Designing a minibinder against glutaredoxin

The target is a glutaredoxin from Actinomycetes, a member of a family of small redox proteins.

Target sequence: MEPRVTFYSRQGCHLCDEARLVLEKVVGDDYTEVDIDADEELRERFTNEVPVTYVDGKQHDFWRVSEERLRAALARSPE

Starting binder sequence: SNLLGDMSDEELREWAENMLETLRDYIAEYKELRESDPEEGRELKRRLYNAHRSMADRLKDNPELRRRFKEAFERMMNQ

The site on the target centres on a loop bearing Phe62, Trp63 and Arg64, next to a strand running from Lys58 to Asp61. Nearby target helices add Arg45, Glu49 and Arg69. Our binder faces this surface with its first two helices. Every structure and outcome here is computed, not measured.

Should a binder carrying Trp15His/Met19Asn/Tyr26Glu/Met55Trp bind worse than the starting design? Prediction: yes, far worse. The variant cannot be placed reliably on the target. Binder Met19, Tyr26 and Met55 all normally lie against target Phe62, so surrounding that ring with polar groups and a bulkier tryptophan may spoil the fit.

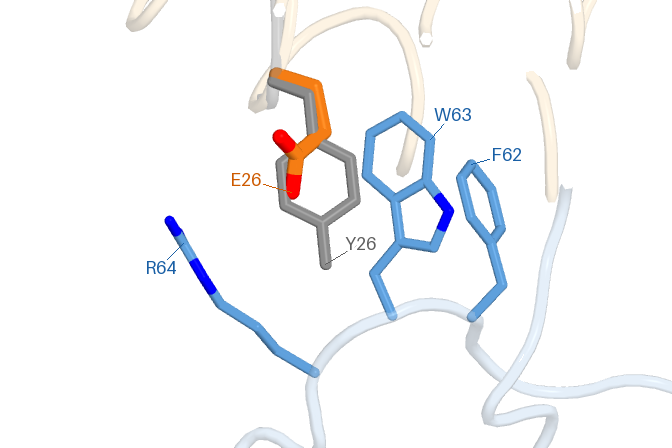
Tyr26Glu overlaid on the earlier pose, with the old side chain gray, the new one orange, and target Phe62, Trp63 and Arg64 blue. In every panel, a dashed line is a polar contact in that particular model; only those that persist from model to model count as bonds in the text.

Say we build in Glu21Val/Glu29Arg/Leu44Phe/Arg58Phe. Gain, loss or no real change? Prediction: a large loss, with no dependable binding arrangement. In the starting design, binder Glu29 and Arg58 form salt bridges with target Arg64 and Glu49, respectively. Reversing one charge and removing the other plausibly contributes.

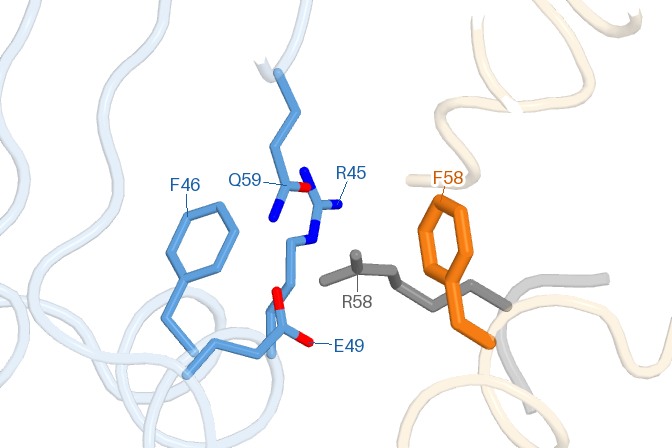
Arg58Phe overlaid on the earlier pose, near target Arg45, Glu49 and Gln59.

Where does Leu3Pro/Gly5Ala/Ser36Thr/Ala51Val belong: stronger binder, weaker binder or no change? Prediction: stronger. In the binder's opening loop, Leu3 only grazes target Arg45, whereas Pro3 nestles against target Tyr8, Phe46 and Tyr54 and makes a backbone hydrogen bond to Arg45. In the second helix, Val51 rests on target Glu49, Phe62 and Trp63, where alanine hardly reaches. Better coverage of aromatic surface probably outweighs the lost contacts with target Asn48. Binder positions 5 and 36 make no lasting contact. All four changes carry forward.

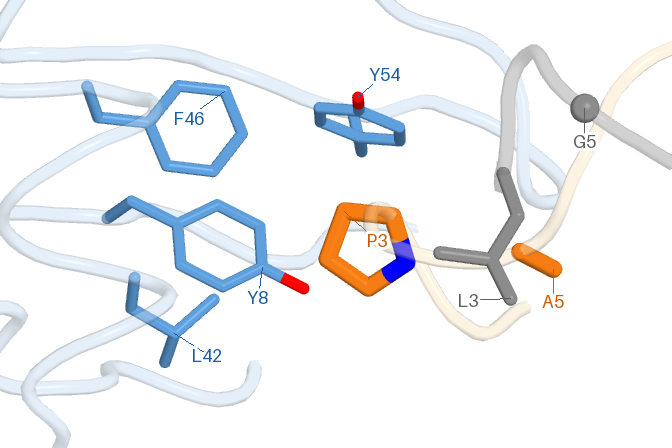
Leu3Pro/Gly5Ala near target Tyr8, Phe46 and Tyr54, with the old binder overlaid on the new pose.

Would Arg47Lys/Leu48Glu/Val51Ile/Ser54Met make the best design so far better or worse? Prediction: much worse, and its placement is uncertain. Binder Arg47, Leu48 and Val51 normally gather around target Trp63. A charged glutamate may suit that cluster poorly, though the other changes could also matter.

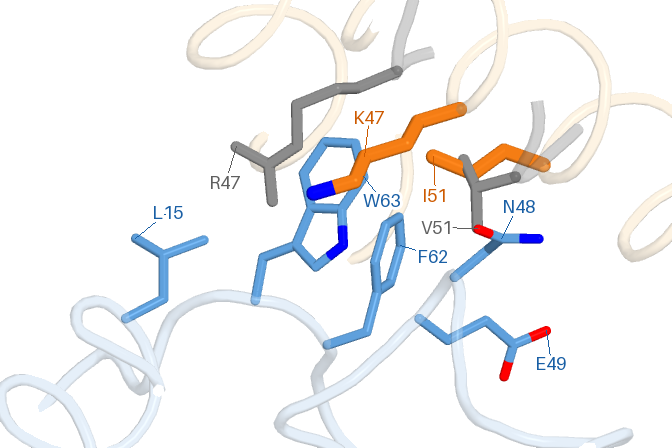
Val51Ile/Arg47Lys near target Glu49, Phe62 and Trp63.

In which direction does Pro3Glu/Leu4Met/Arg47Ile/Leu48Lys push binding? Prediction: sharply downward. Binder Glu3 leaves proline's aromatic patch, and Met4 gives up most of leucine's contact with target Glu41, Leu42 and Arg45. Binder Ile47 still meets target Trp63, but Lys48 does not, and the binder shifts. Charges seem poor substitutes at these nonpolar contacts.

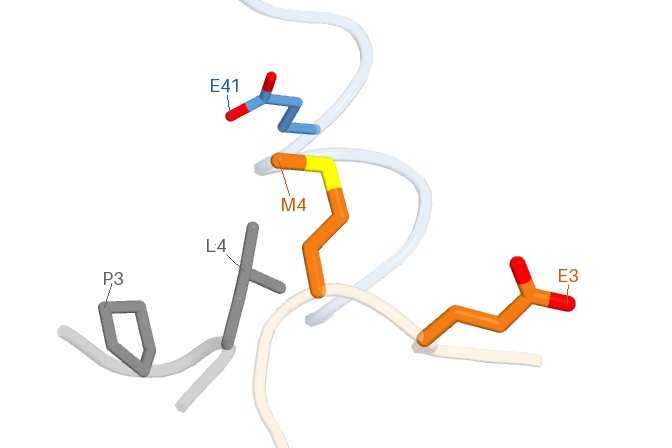
Leu4Met/Pro3Glu near target Glu41, with the old binder overlaid on the new pose.

What is the verdict on Met19Lys/Glu29Met/Arg47Ser? Prediction: strongly detrimental. Each new side chain keeps its neighbours, but binder Met29 cannot form a salt bridge with target Arg64, and binder Thr22 loses its hydrogen bond to target Arg69. Placing lysine's charge beside target Phe62 may cost more still.

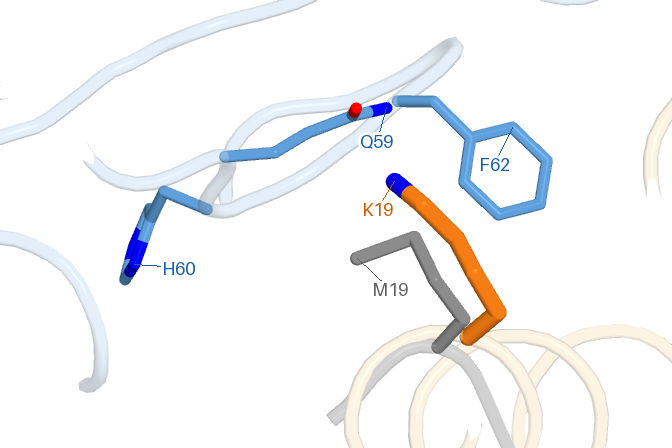
Met19Lys near target Gln59, His60 and Phe62.

Should Trp15Phe/Met19Gln/Met55Leu bind worse than the best design so far? Prediction: no, better. In the first helix, binder Gln19 gives up methionine's contact with target Phe62 but hydrogen bonds to both the backbone and side chain of target Gln59. An amide is a natural partner for a strand's exposed polar groups. Binder Phe15 stays against Gln59 without tryptophan's hydrogen bond, and Leu55 stays against target Glu49 and Phe62. No single change can claim the gain, and all three are kept.

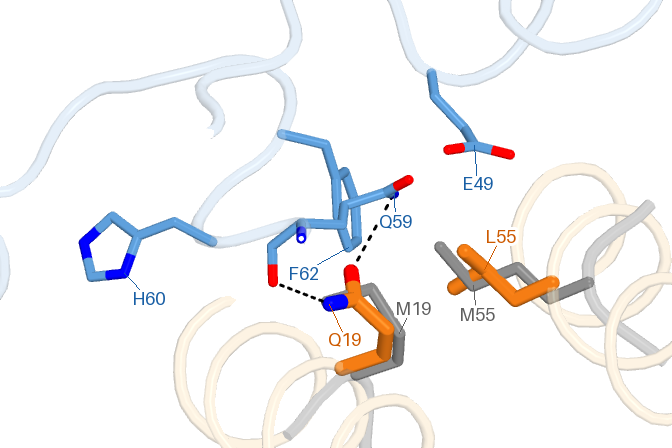
Met19Gln/Met55Leu near target Glu49, Gln59 and Phe62.

Suppose we introduce Ser1Asn/Tyr49Arg/Val51Ala. Gain, loss or neither? Prediction: a large loss. Binder Ala51 keeps target Trp63 but no longer reaches Glu49 or Phe62. The binder's opening loop also loses contacts with target Tyr8 and Glu41, and new salt bridges elsewhere apparently do not compensate. Binder positions 1 and 49 have little or no contact, leaving their roles unclear.

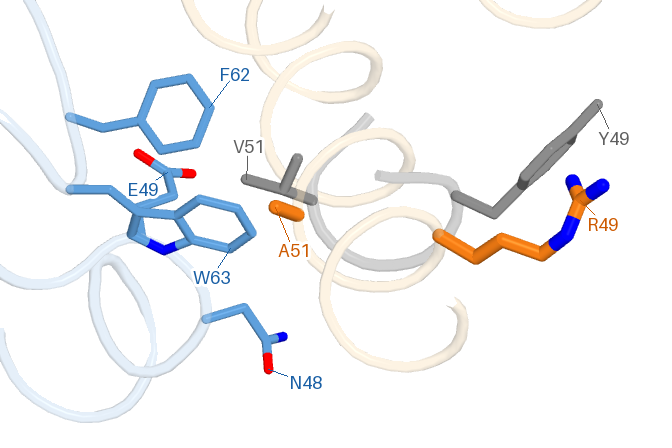
Val51Ala/Tyr49Arg with target Glu49, Phe62 and Trp63.

How would you sort Pro3Leu/Asp25Glu/Tyr26Trp/Arg58Asn: stronger, weaker or unchanged? Prediction: far weaker. Binder Glu25 preserves the salt bridge to target Arg69, but Leu3 leaves the aromatic patch. Binder Trp26 covers the target loop without tyrosine's hydrogen bonds to the backbone of Phe62 and Arg64. Binder Asn58 hydrogen bonds to target Arg45 but loses arginine's links to Glu49 and Gln59.

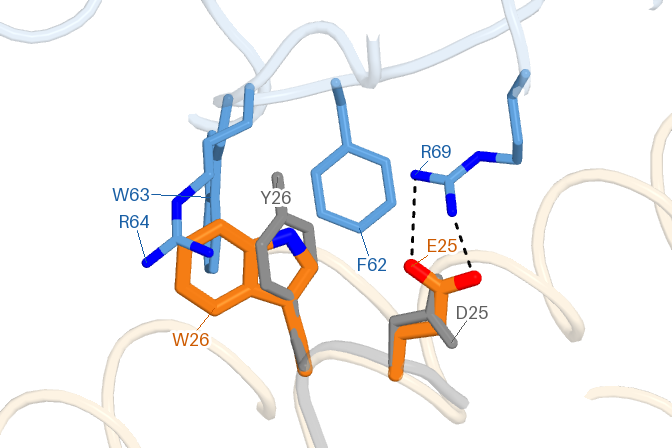
Tyr26Trp/Asp25Glu near target Phe62, Trp63, Arg64 and Arg69.

Hypothetically, would Leu4His/Tyr26Met/Ser54His/Arg58His leave this binder worse at holding the target, or better? Prediction: far worse. No trustworthy complex emerges, so we can only infer why. Methionine lacks the hydroxyl that binder Tyr26 offers the target backbone, and histidine, shorter and mostly uncharged, is unlikely to replace arginine opposite target Glu49.

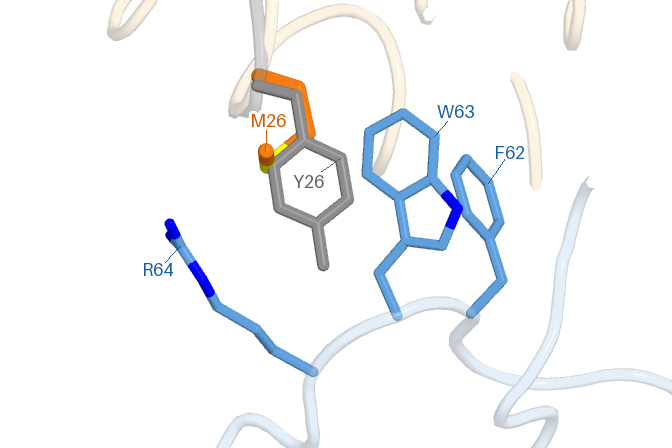
Tyr26Met overlaid on the earlier pose, near target Phe62, Trp63 and Arg64.

Which way does Leu4Gln/Glu21Leu/Tyr26Phe/Glu29Asp move binding? Prediction: steeply down. Binder Phe26 keeps target Trp63 and Arg64 but loses Phe62 and the backbone hydrogen bonds. Binder Asp29 has glutamate's charge yet seems too short to pair with target Arg64. The binder's Gln4 and Leu21 merely brush surfaces that their predecessors rest on.

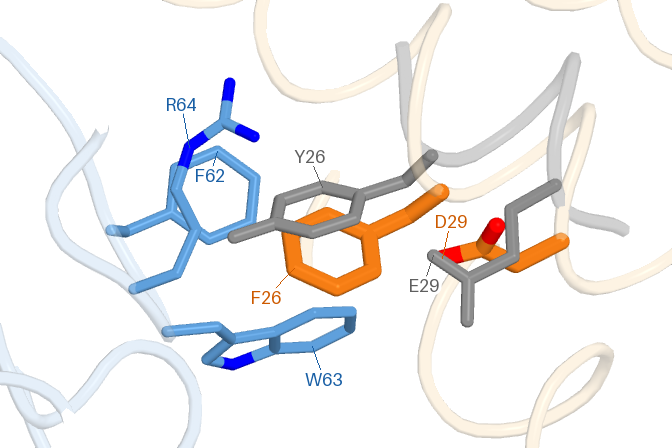
Tyr26Phe/Glu29Asp near target Phe62, Trp63 and Arg64.

Your verdict on Val51Ala/Asp57Ala/Asn78Ala? Prediction: detrimental. Binder Ala51 again retains only target Trp63, while binder Tyr26 loses its contact with target Phe62 and its backbone hydrogen bonds. Binder positions 57 and 78 lie off the interface, which casts suspicion on position 51, although indirect effects remain possible.

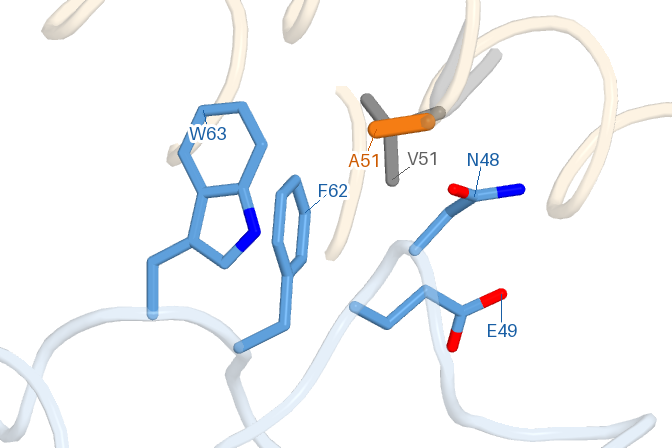
Val51Ala near target Asn48, Glu49, Phe62 and Trp63.

Do we expect Glu21Asp/Thr22Val/Tyr26Asn/Val51Ala to bind worse than the best design so far? Prediction: no, about the same. Binder Asn26 touches only target Trp63, Val22 loses the hydrogen bond to target Asp61, and Asp21 scarcely reaches target Arg69. However, binder Ala51 keeps target Phe62 this time, and Gln19 gains a hydrogen bond to the backbone of target His60. The contacts do not fully explain this tolerance. These changes are not adopted.

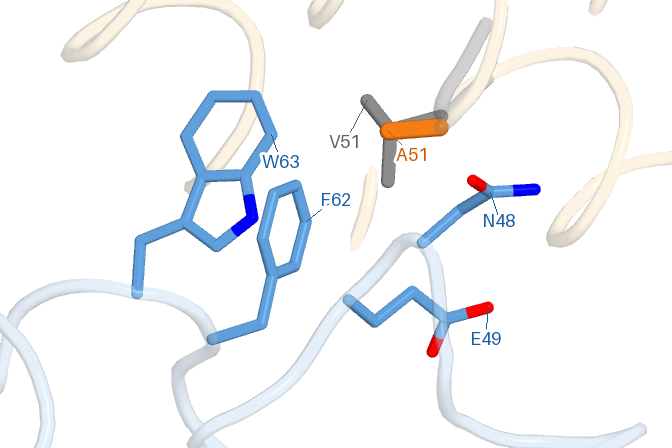
Val51Ala in this variant, with target Glu49, Phe62 and Trp63.

Say we make Leu4Phe/Leu48Phe/Arg58Leu. Gain, loss or no real change? Prediction: a heavy loss, with no convincing placement. Leucine cannot reproduce binder Arg58's polar links to target Glu49 and Gln59, and the new rings may crowd spaces where leucines fit, beside target Leu42 and Trp63.

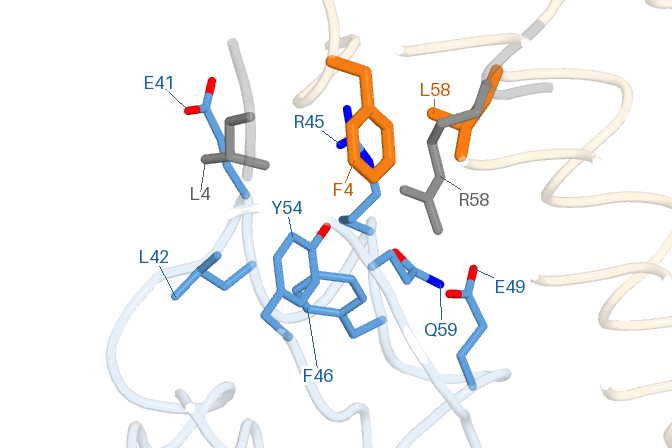
Leu4Phe/Arg58Leu overlaid on the earlier pose, near target Leu42, Arg45, Glu49 and Gln59.

Which bin takes Asn18Thr/Glu21Val/Tyr30Met/Asp57Glu: stronger, weaker or unchanged? Prediction: stronger. Binder Asn18 only skims target Gln59, whereas Thr18 settles against target His60, and neighbouring binder Gln19 adds a hydrogen bond to that histidine's backbone. Binder Val21 maintains contact with target Arg69, while positions 30 and 57 remain off the interface. A closer fit along the target strand may explain the gain. All four changes carry forward.

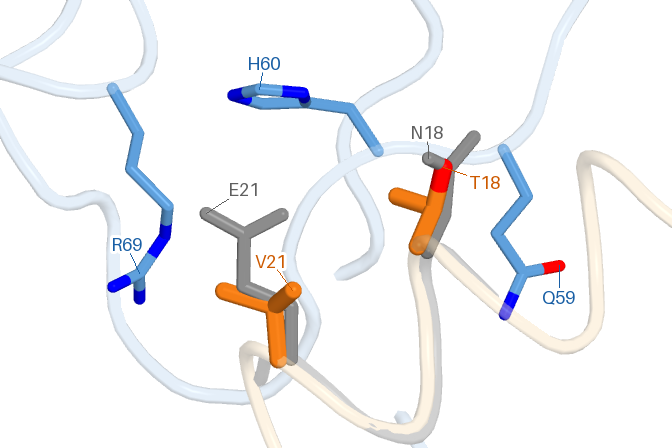
Asn18Thr/Glu21Val near target Gln59, His60 and Arg69.

Would Ser1Arg/Glu29Leu/Val51Ala/Arg58Leu leave this binder better or worse? Prediction: much worse, and where it sits is unclear. The leucines cannot form the salt bridges to target Arg64 and Glu49, and alanine offers less surface to the target's aromatic loop. These costs probably add up.

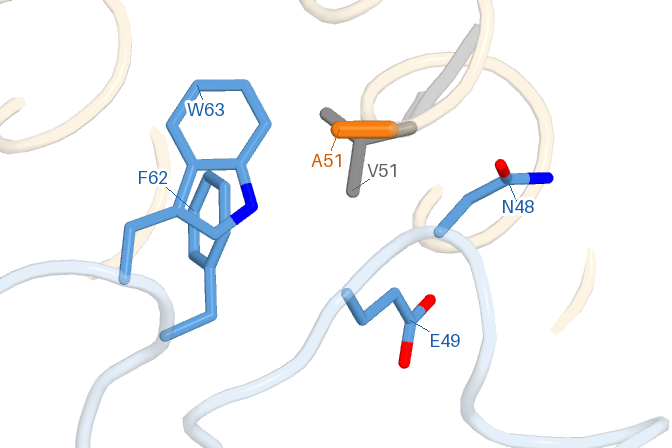
Val51Ala shown with target Asn48, Glu49, Phe62 and Trp63.

In which direction does Pro3Phe/Leu4Ser/Leu23Gln/Leu55Ile send binding? Prediction: far downward. Binder Phe3 does cover the aromatic patch, but Ser4 loses leucine's hold on the target. Binder Ile55 no longer meets target Phe62, Gln23 puts a polar group against that ring, and Gln19 loses its hydrogen bonds to target Gln59. One well-covered patch apparently cannot offset the rest.

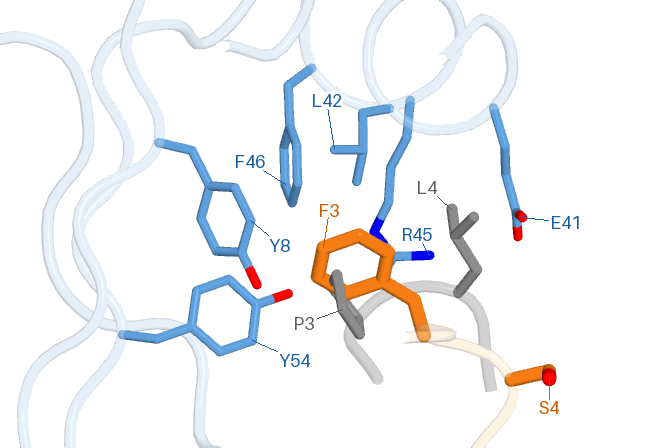
Pro3Phe/Leu4Ser near target Tyr8, Leu42, Arg45, Phe46 and Tyr54.

What is the verdict on Leu4Phe/Glu29Asp/Arg47Val/Arg58Ile? Prediction: strongly detrimental. With no reliable complex to inspect, we can only suspect that shorter side chains forfeit the salt bridges to target Arg64 and Glu49, and that packing around target Leu42 and Trp63 suffers.

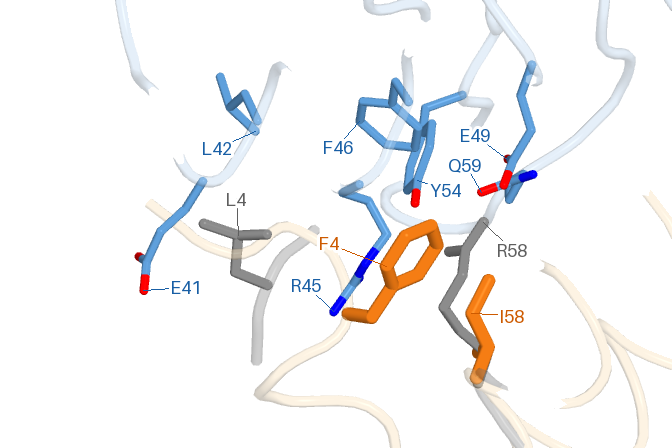
Arg58Ile/Leu4Phe overlaid on the earlier pose, near target Leu42, Arg45, Glu49 and Gln59.

The best design overall combines Leu3Pro/Gly5Ala/Ser36Thr/Ala51Val, Trp15Phe/Met19Gln/Met55Leu and Asn18Thr/Glu21Val/Tyr30Met/Asp57Glu. It is predicted to bind far better than the starting design, and its interface is modelled with confidence.

Final binder sequence: SNPLADMSDEELREFAETQLVTLRDYIAEMKELRETDPEEGRELKRRLYNVHRSLAERLKDNPELRRRFKEAFERMMNQ

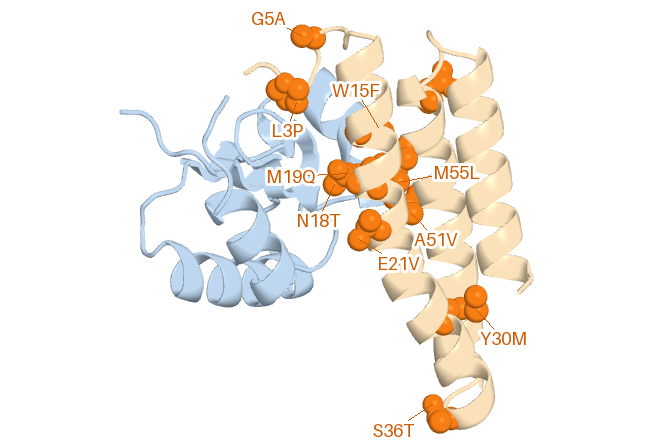
The final complex, with the target pale blue, the binder pale orange, and side chains that differ from the start as orange spheres.

What, then, does this target want? The predictions favor close, largely nonpolar cover for target Phe62 and Trp63, supplied by binder Leu23, Tyr26, Leu44, Arg47, Leu48, Val51 and Leu55. They also favor binder Pro3 on the target's Tyr8, Phe46 and Tyr54 patch, with Leu4 alongside. Along the target strand, they favor binder Phe15 and Thr18 for packing and Gln19 for hydrogen bonding. Complementary charges complete the interface: binder Glu14, Asp25, Glu29 and Arg58 pair with target Lys58, Arg69, Arg64 and Glu49, respectively.

The predictions argue against adding charges at nonpolar contacts and against shortening or neutralizing binder Glu29 and Arg58. Every variant that replaces either of those, or binder Pro3, Leu4, Arg47 or Leu48, fares far worse, though always with other changes present. Binder Tyr26 and Val51 are usually best retained, yet one variant replaces both at no clear predicted cost, so their value seems to depend on their neighbours.